# Shaping an antibody against a DUF3293 protein

The target is a bacterial DUF3293 domain-containing protein: MPGKVDHGGRASPSVDEWRRWHHETVSDTDPLFAVYEGALVTAQDPANGEWVDPSFECLARTDVAAVLTAYNPGSERRSWAQNEAANAQLRDVLQAAYTDVWQADGFSPDGTWREPGWLVWGMPVDVAVAIAADFRQIAIYYYDTHGVRSVVACSPGDASTA

The starting antibody Fv has a heavy chain (HC) and a light chain (LC), each numbered sequentially: VH: QVQLQESGPGLVKPSETLSLTCTVSGSPFIFLDWHWVRQPPGKGLEGLGVIQLNGRTYYNSALMSRVTISKDNSKSQVSLKMSSLTAADTAVYYCAREISKYAMDVWGQGTTVTVSS VL: DIQMTQSPSSLSASLGDRVTISCSASQGIEKDLNWYQQKPDGTVKLLIYYASNLESGVPSRFSGSGSGTDYTLTISSLQPEDIATYYCQQSYSNPFTFGGGTKLEIK

Every structure and effect described here is a computed prediction, not a measurement.

## The first heavy-chain loop

Would you class the HC F31W variant as affinity-enhancing, affinity-reducing or neutral? It is predicted to be strongly affinity-reducing. HC Phe31 nestles among target Val35, Gly38, Ala39, Ser108, Pro109 and Trp113, between a helix and a loop. With tryptophan there, no reliable pose emerges, which suggests that the double ring is too bulky for this largely nonpolar pocket. The starting design remains the baseline.

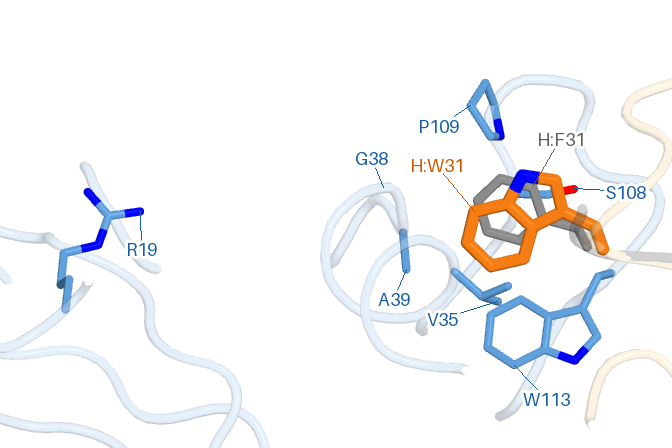
HC F31W is shown near target Val35, Pro109 and Trp113, with the old side chain gray, the new one orange and target residues blue. In every panel, a dashed line is a polar contact in that particular model; the description keeps to bonds found in a majority of the models.

Does HC L32T improve, impair or maintain binding? It likely impairs it severely, the prediction says, so leucine stays. HC Leu32 rests against target Thr112 and Trp113, whereas the variant cannot be placed with confidence. Threonine is shorter and branches close to the backbone, so it may fail to reach these partners.

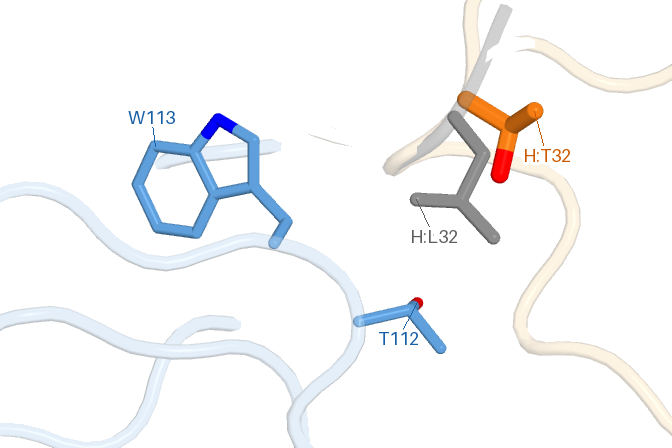
HC L32T is shown beside target Thr112 and Trp113.

## The light chain and target Arg77 to Trp80

How would you describe the joint impact of LC E30S, D32L and Y49I? Most likely very negative for modelled binding, and all three are dropped. In the baseline, LC Glu30 hydrogen-bonds to target Ser79 and LC Asp32 lies against it, while framework residue LC Tyr49 makes no lasting contact. The variant has no dependable pose. Removing two acidic groups beside a polar loop may be costly, but no single swap can be blamed.

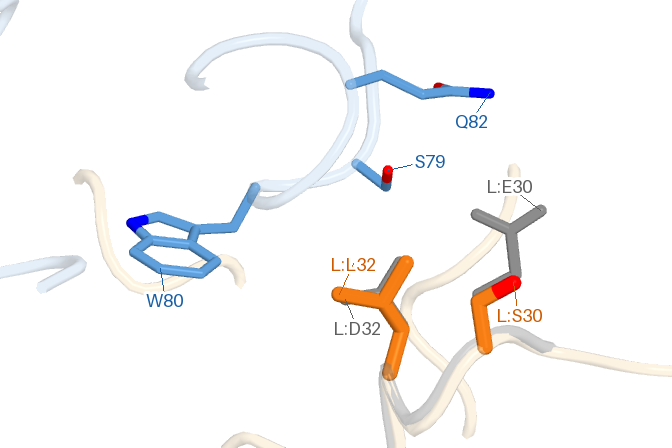
LC D32L and E30S are overlaid on the earlier pose, near target Ser79, Trp80 and Gln82.

Is it true or false that LC F96L changes binding very little? False: predicted binding improves, and this variant becomes the baseline. LC Phe96 and its leucine replacement both sit against target Arg77, so the contacts do not explain the gain. A smaller, more flexible side chain may simply accommodate the arginine better.

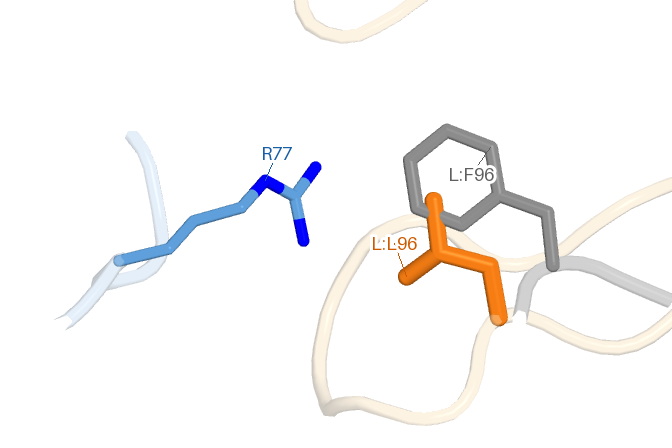
LC F96L is shown next to target Arg77.

## The heavy chain around target Val35 and Trp113

Is HC F31Y affinity-enhancing, affinity-reducing or neutral? It is computed to be sharply affinity-reducing, and phenylalanine is retained. Tyrosine adds only a hydroxyl, yet the snug arrangement with target Val35, Pro109 and Trp113 gives way to an uncertain pose. As with tryptophan, the pocket seems to have little room for extra bulk or a polar group.

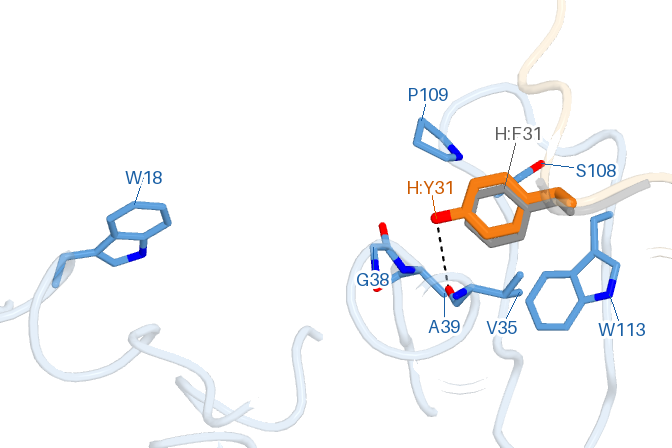
HC F31Y is shown among target Val35, Gly38, Ala39, Pro109 and Trp113.

Would you expect HC L32A, L53M and I99V together to improve, impair or maintain binding? They are predicted to impair it greatly, and none is kept. HC Ala32 loses leucine's hold on target Thr112 and Trp113. HC Met53 still meets target Val35 and Trp113 but leaves target Leu32, while HC Val99 stays against target Thr112. Elsewhere, HC Pro28 parts from target Ser108, and new contacts from HC Arg97 and Tyr102 do not compensate. Thinner packing is a plausible cause, though the swaps' effects cannot be separated.

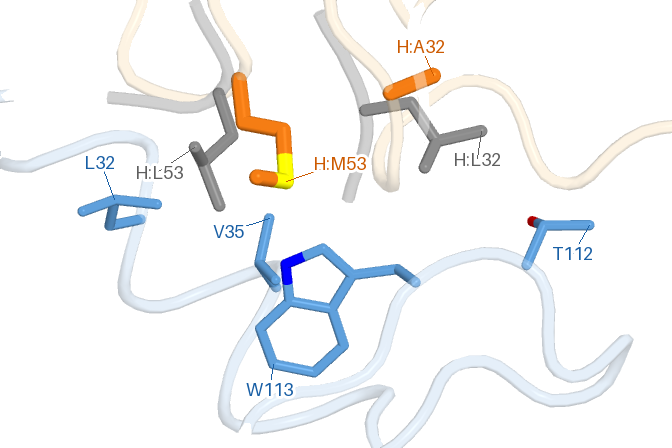
HC L53M and L32A are shown with target Leu32, Val35, Thr112 and Trp113.

What impact does HC P28R have on binding? A strongly negative one is expected, so the baseline holds. HC Pro28 leans on target Ser108 and Asp110. Arginine could in principle pair with that aspartate, but no trustworthy complex is predicted. Its long, charged side chain may fit poorly here; a nearby opposite charge does not guarantee a salt bridge.

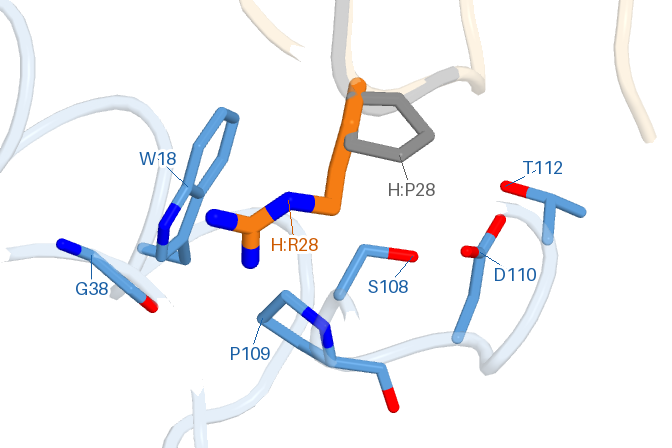
HC P28R is overlaid on the earlier pose, near target Ser108, Pro109 and Asp110.

## Around target Ser79 and Thr112

True or false: does LC E30P leave binding nearly unchanged? False: modelled binding deteriorates, and glutamate stays. Proline cannot replace the hydrogen bond from LC Glu30 to target Ser79, and it finds no stable contact of its own. HC Tyr102 also loses its packing against target Ser79 and its bond to the backbone of target Arg78, so the disturbance appears to spread across both chains.

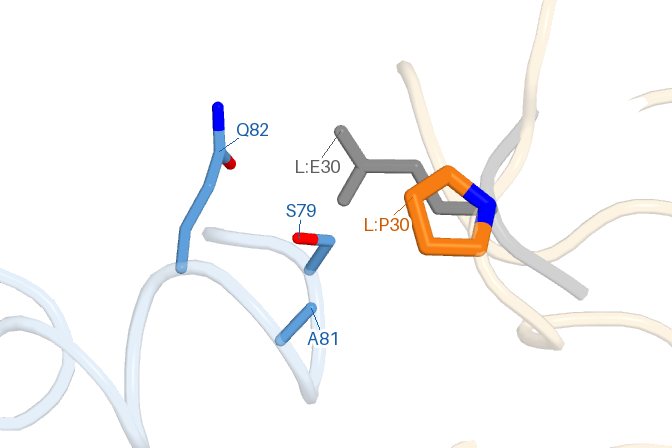
LC E30P is shown near target Ser79, Ala81 and Gln82.

How would you classify HC L32N: affinity-enhancing, affinity-reducing or neutral? The prediction is affinity-enhancing, and the swap joins LC F96L in the baseline. Leucine's packing against target Thr112 and Trp113 is traded for a hydrogen bond to that threonine. Target Asp110 also gains a hydrogen bond from HC Ser27 and a salt bridge from HC Arg97, although HC Pro28 leaves target Ser108 and HC Ile30 leaves target Ala34. Since threonine fares badly here, polarity alone seems insufficient; asparagine's amide probably has the reach and geometry needed.

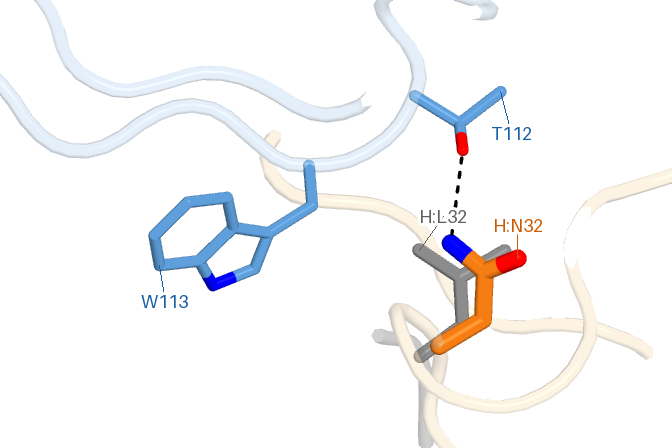
HC L32N is shown beside target Thr112 and Trp113.

## The pocket and the two target loops

On this new baseline, does HC F31W improve, impair or maintain binding? It is again predicted to impair it, though less drastically, and is set aside. This time tryptophan meets the same pocket residues as phenylalanine. However, HC Leu53 loses target Val35 and Trp113, and the salt bridge from HC Arg97 to target Asp110 breaks. The larger ring apparently fits only at its neighbours' expense.

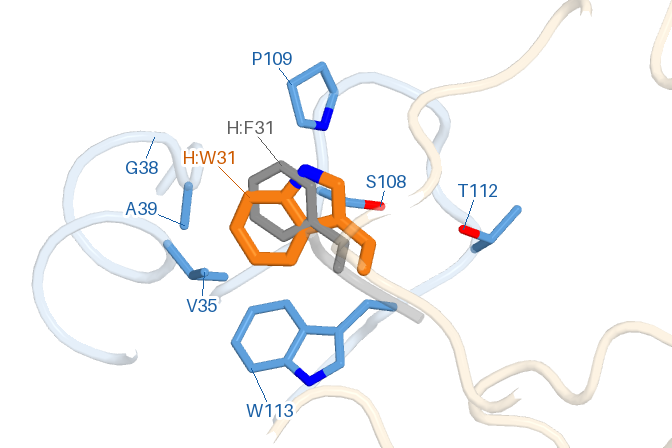
HC F31W is shown among target Val35, Gly38, Ala39, Pro109 and Trp113.

How would you describe the impact of combining HC P28L, HC Y102Q and LC D32E? Most likely positive for predicted binding, and all three enter the baseline. HC Leu28 keeps proline's contact with target Asp110, reaches target Pro109, and hydrogen-bonds to the aspartate through its backbone, plausibly using the NH that proline lacks. HC Gln102 bonds to target Arg77, replacing tyrosine's packing on target Arg77 and Ser79 and its bonds to target Arg78 and Asn83.

Where LC Asp32 by now only grazes the target, the longer LC Glu32 presses against target Ser79 and bonds to the backbone of target Trp80. The links from HC Ser27, Leu53 and Arg56 to target Asp110, Trp113 and Ser75, respectively, are lost. The gain belongs to the set, since no swap is tested alone.

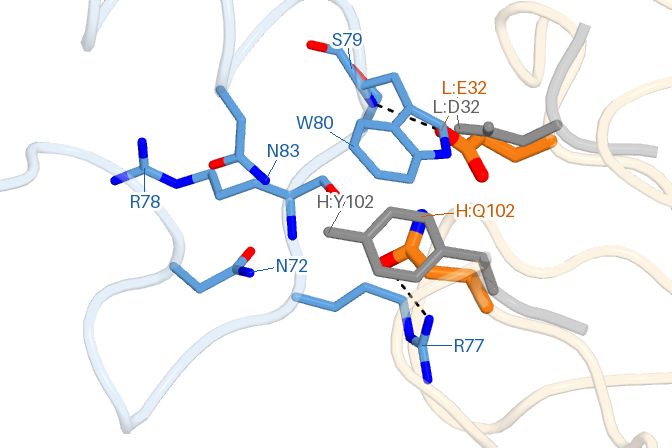
HC Y102Q and LC D32E are shown with target Arg77, Arg78, Ser79, Trp80 and Asn83.

Is it true that LC N94W makes little difference to binding? True, as far as the prediction goes, and the baseline is unchanged. LC Asn94 just brushes target Arg77, whereas tryptophan lies against it. HC Gln102 adds contacts with target Arg77 and Arg78, and LC Glu30 with target Ser79. More contacts evidently need not mean a better design.

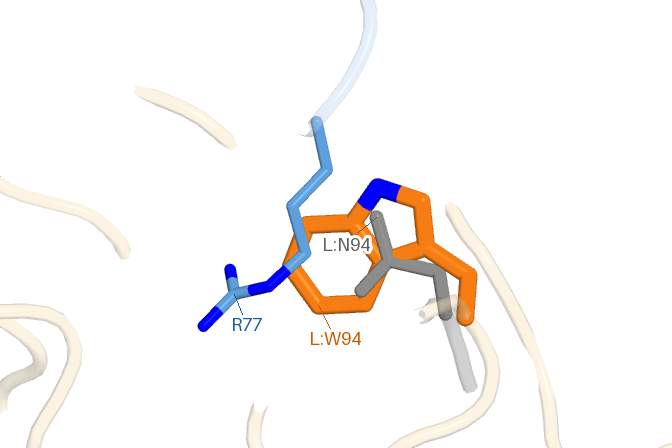
LC N94W is shown beside target Arg77, with the old binder overlaid on the new pose.

Is HC R56H best called affinity-enhancing, affinity-reducing or neutral? It is computed to be about neutral, so arginine remains. HC Arg56 only skims target Gly74 and Ser75, and histidine makes no persistent contact. This peripheral position probably has little to lose.

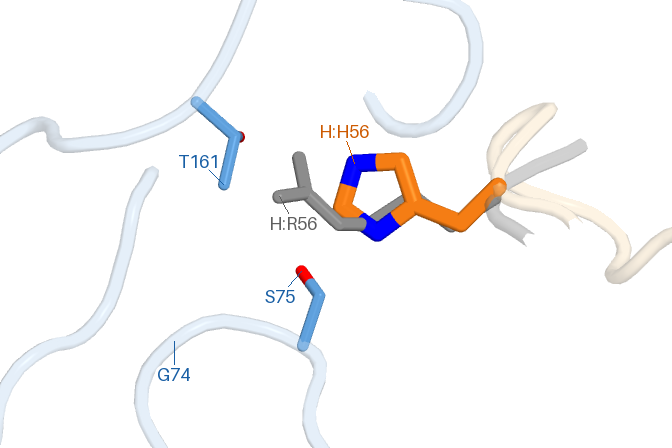
HC R56H is shown near target Gly74 and Ser75.

Do you estimate that HC I99H improves, impairs or maintains binding? It is expected to impair it, and isoleucine is kept. Histidine preserves the packing against target Thr112 and adds a hydrogen bond to the backbone of target Gly111, while HC Arg97, Ser100 and Gln102 also gain contacts. These gains do not explain the decline, though partly burying a polar ring may cost more than its bond repays.

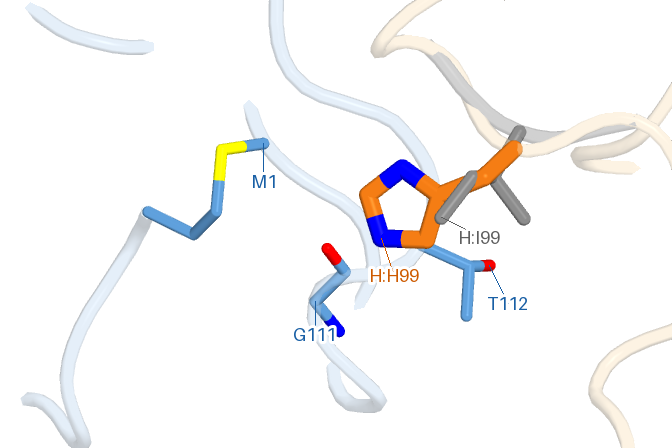
HC I99H is shown near target Gly111 and Thr112, with the old binder overlaid on the new pose.

## The whole interface

The best design carries HC P28L, L32N and Y102Q with LC D32E and F96L. It has a confidently modelled interface and is predicted to bind far better than the start.

Its sequence is: VH: QVQLQESGPGLVKPSETLSLTCTVSGSLFIFNDWHWVRQPPGKGLEGLGVIQLNGRTYYNSALMSRVTISKDNSKSQVSLKMSSLTAADTAVYYCAREISKQAMDVWGQGTTVTVSS VL: DIQMTQSPSSLSASLGDRVTISCSASQGIEKELNWYQQKPDGTVKLLIYYASNLESGVPSRFSGSGSGTDYTLTISSLQPEDIATYYCQQSYSNPLTFGGGTKLEIK

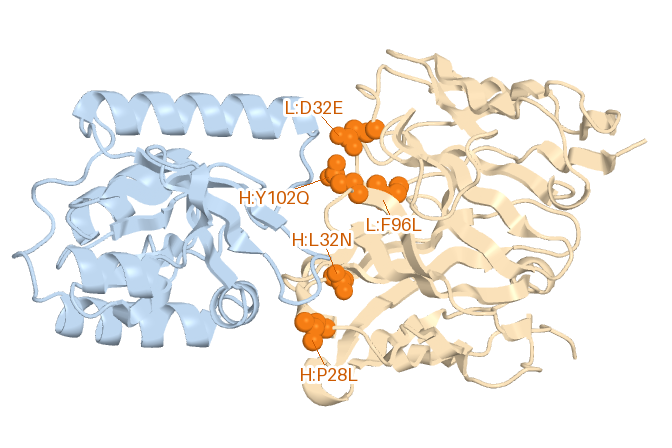
The final complex is shown with the target pale blue, the binder pale orange and the side chains that differ from the start as orange spheres.

Around target Val35 and Trp113, the predictions favor a nonpolar patch built on HC Phe31, flanked by HC Ile30 and Leu53. Along the target loop from Pro109 to Arg114, they favor an amide at HC 32, an aliphatic side chain at HC 99, and backbone hydrogen bonds from HC Leu28 and Ser100.

At target Arg77, the favored design offers a salt bridge from HC Glu98, a hydrogen bond from HC Gln102 and packing from LC Leu96. Target Ser79 and Trp80 are met by LC Glu30, Glu32 and Tyr50. HC Leu28, HC Gln102 and LC Glu32 are supported only as a group.

The predictions argue against larger rings at HC 31, threonine at HC 32, arginine at HC 28, histidine at HC 99 and proline at LC 30. Overall, they favor side chains of fitting size and well-placed hydrogen bonds over simply adding contacts.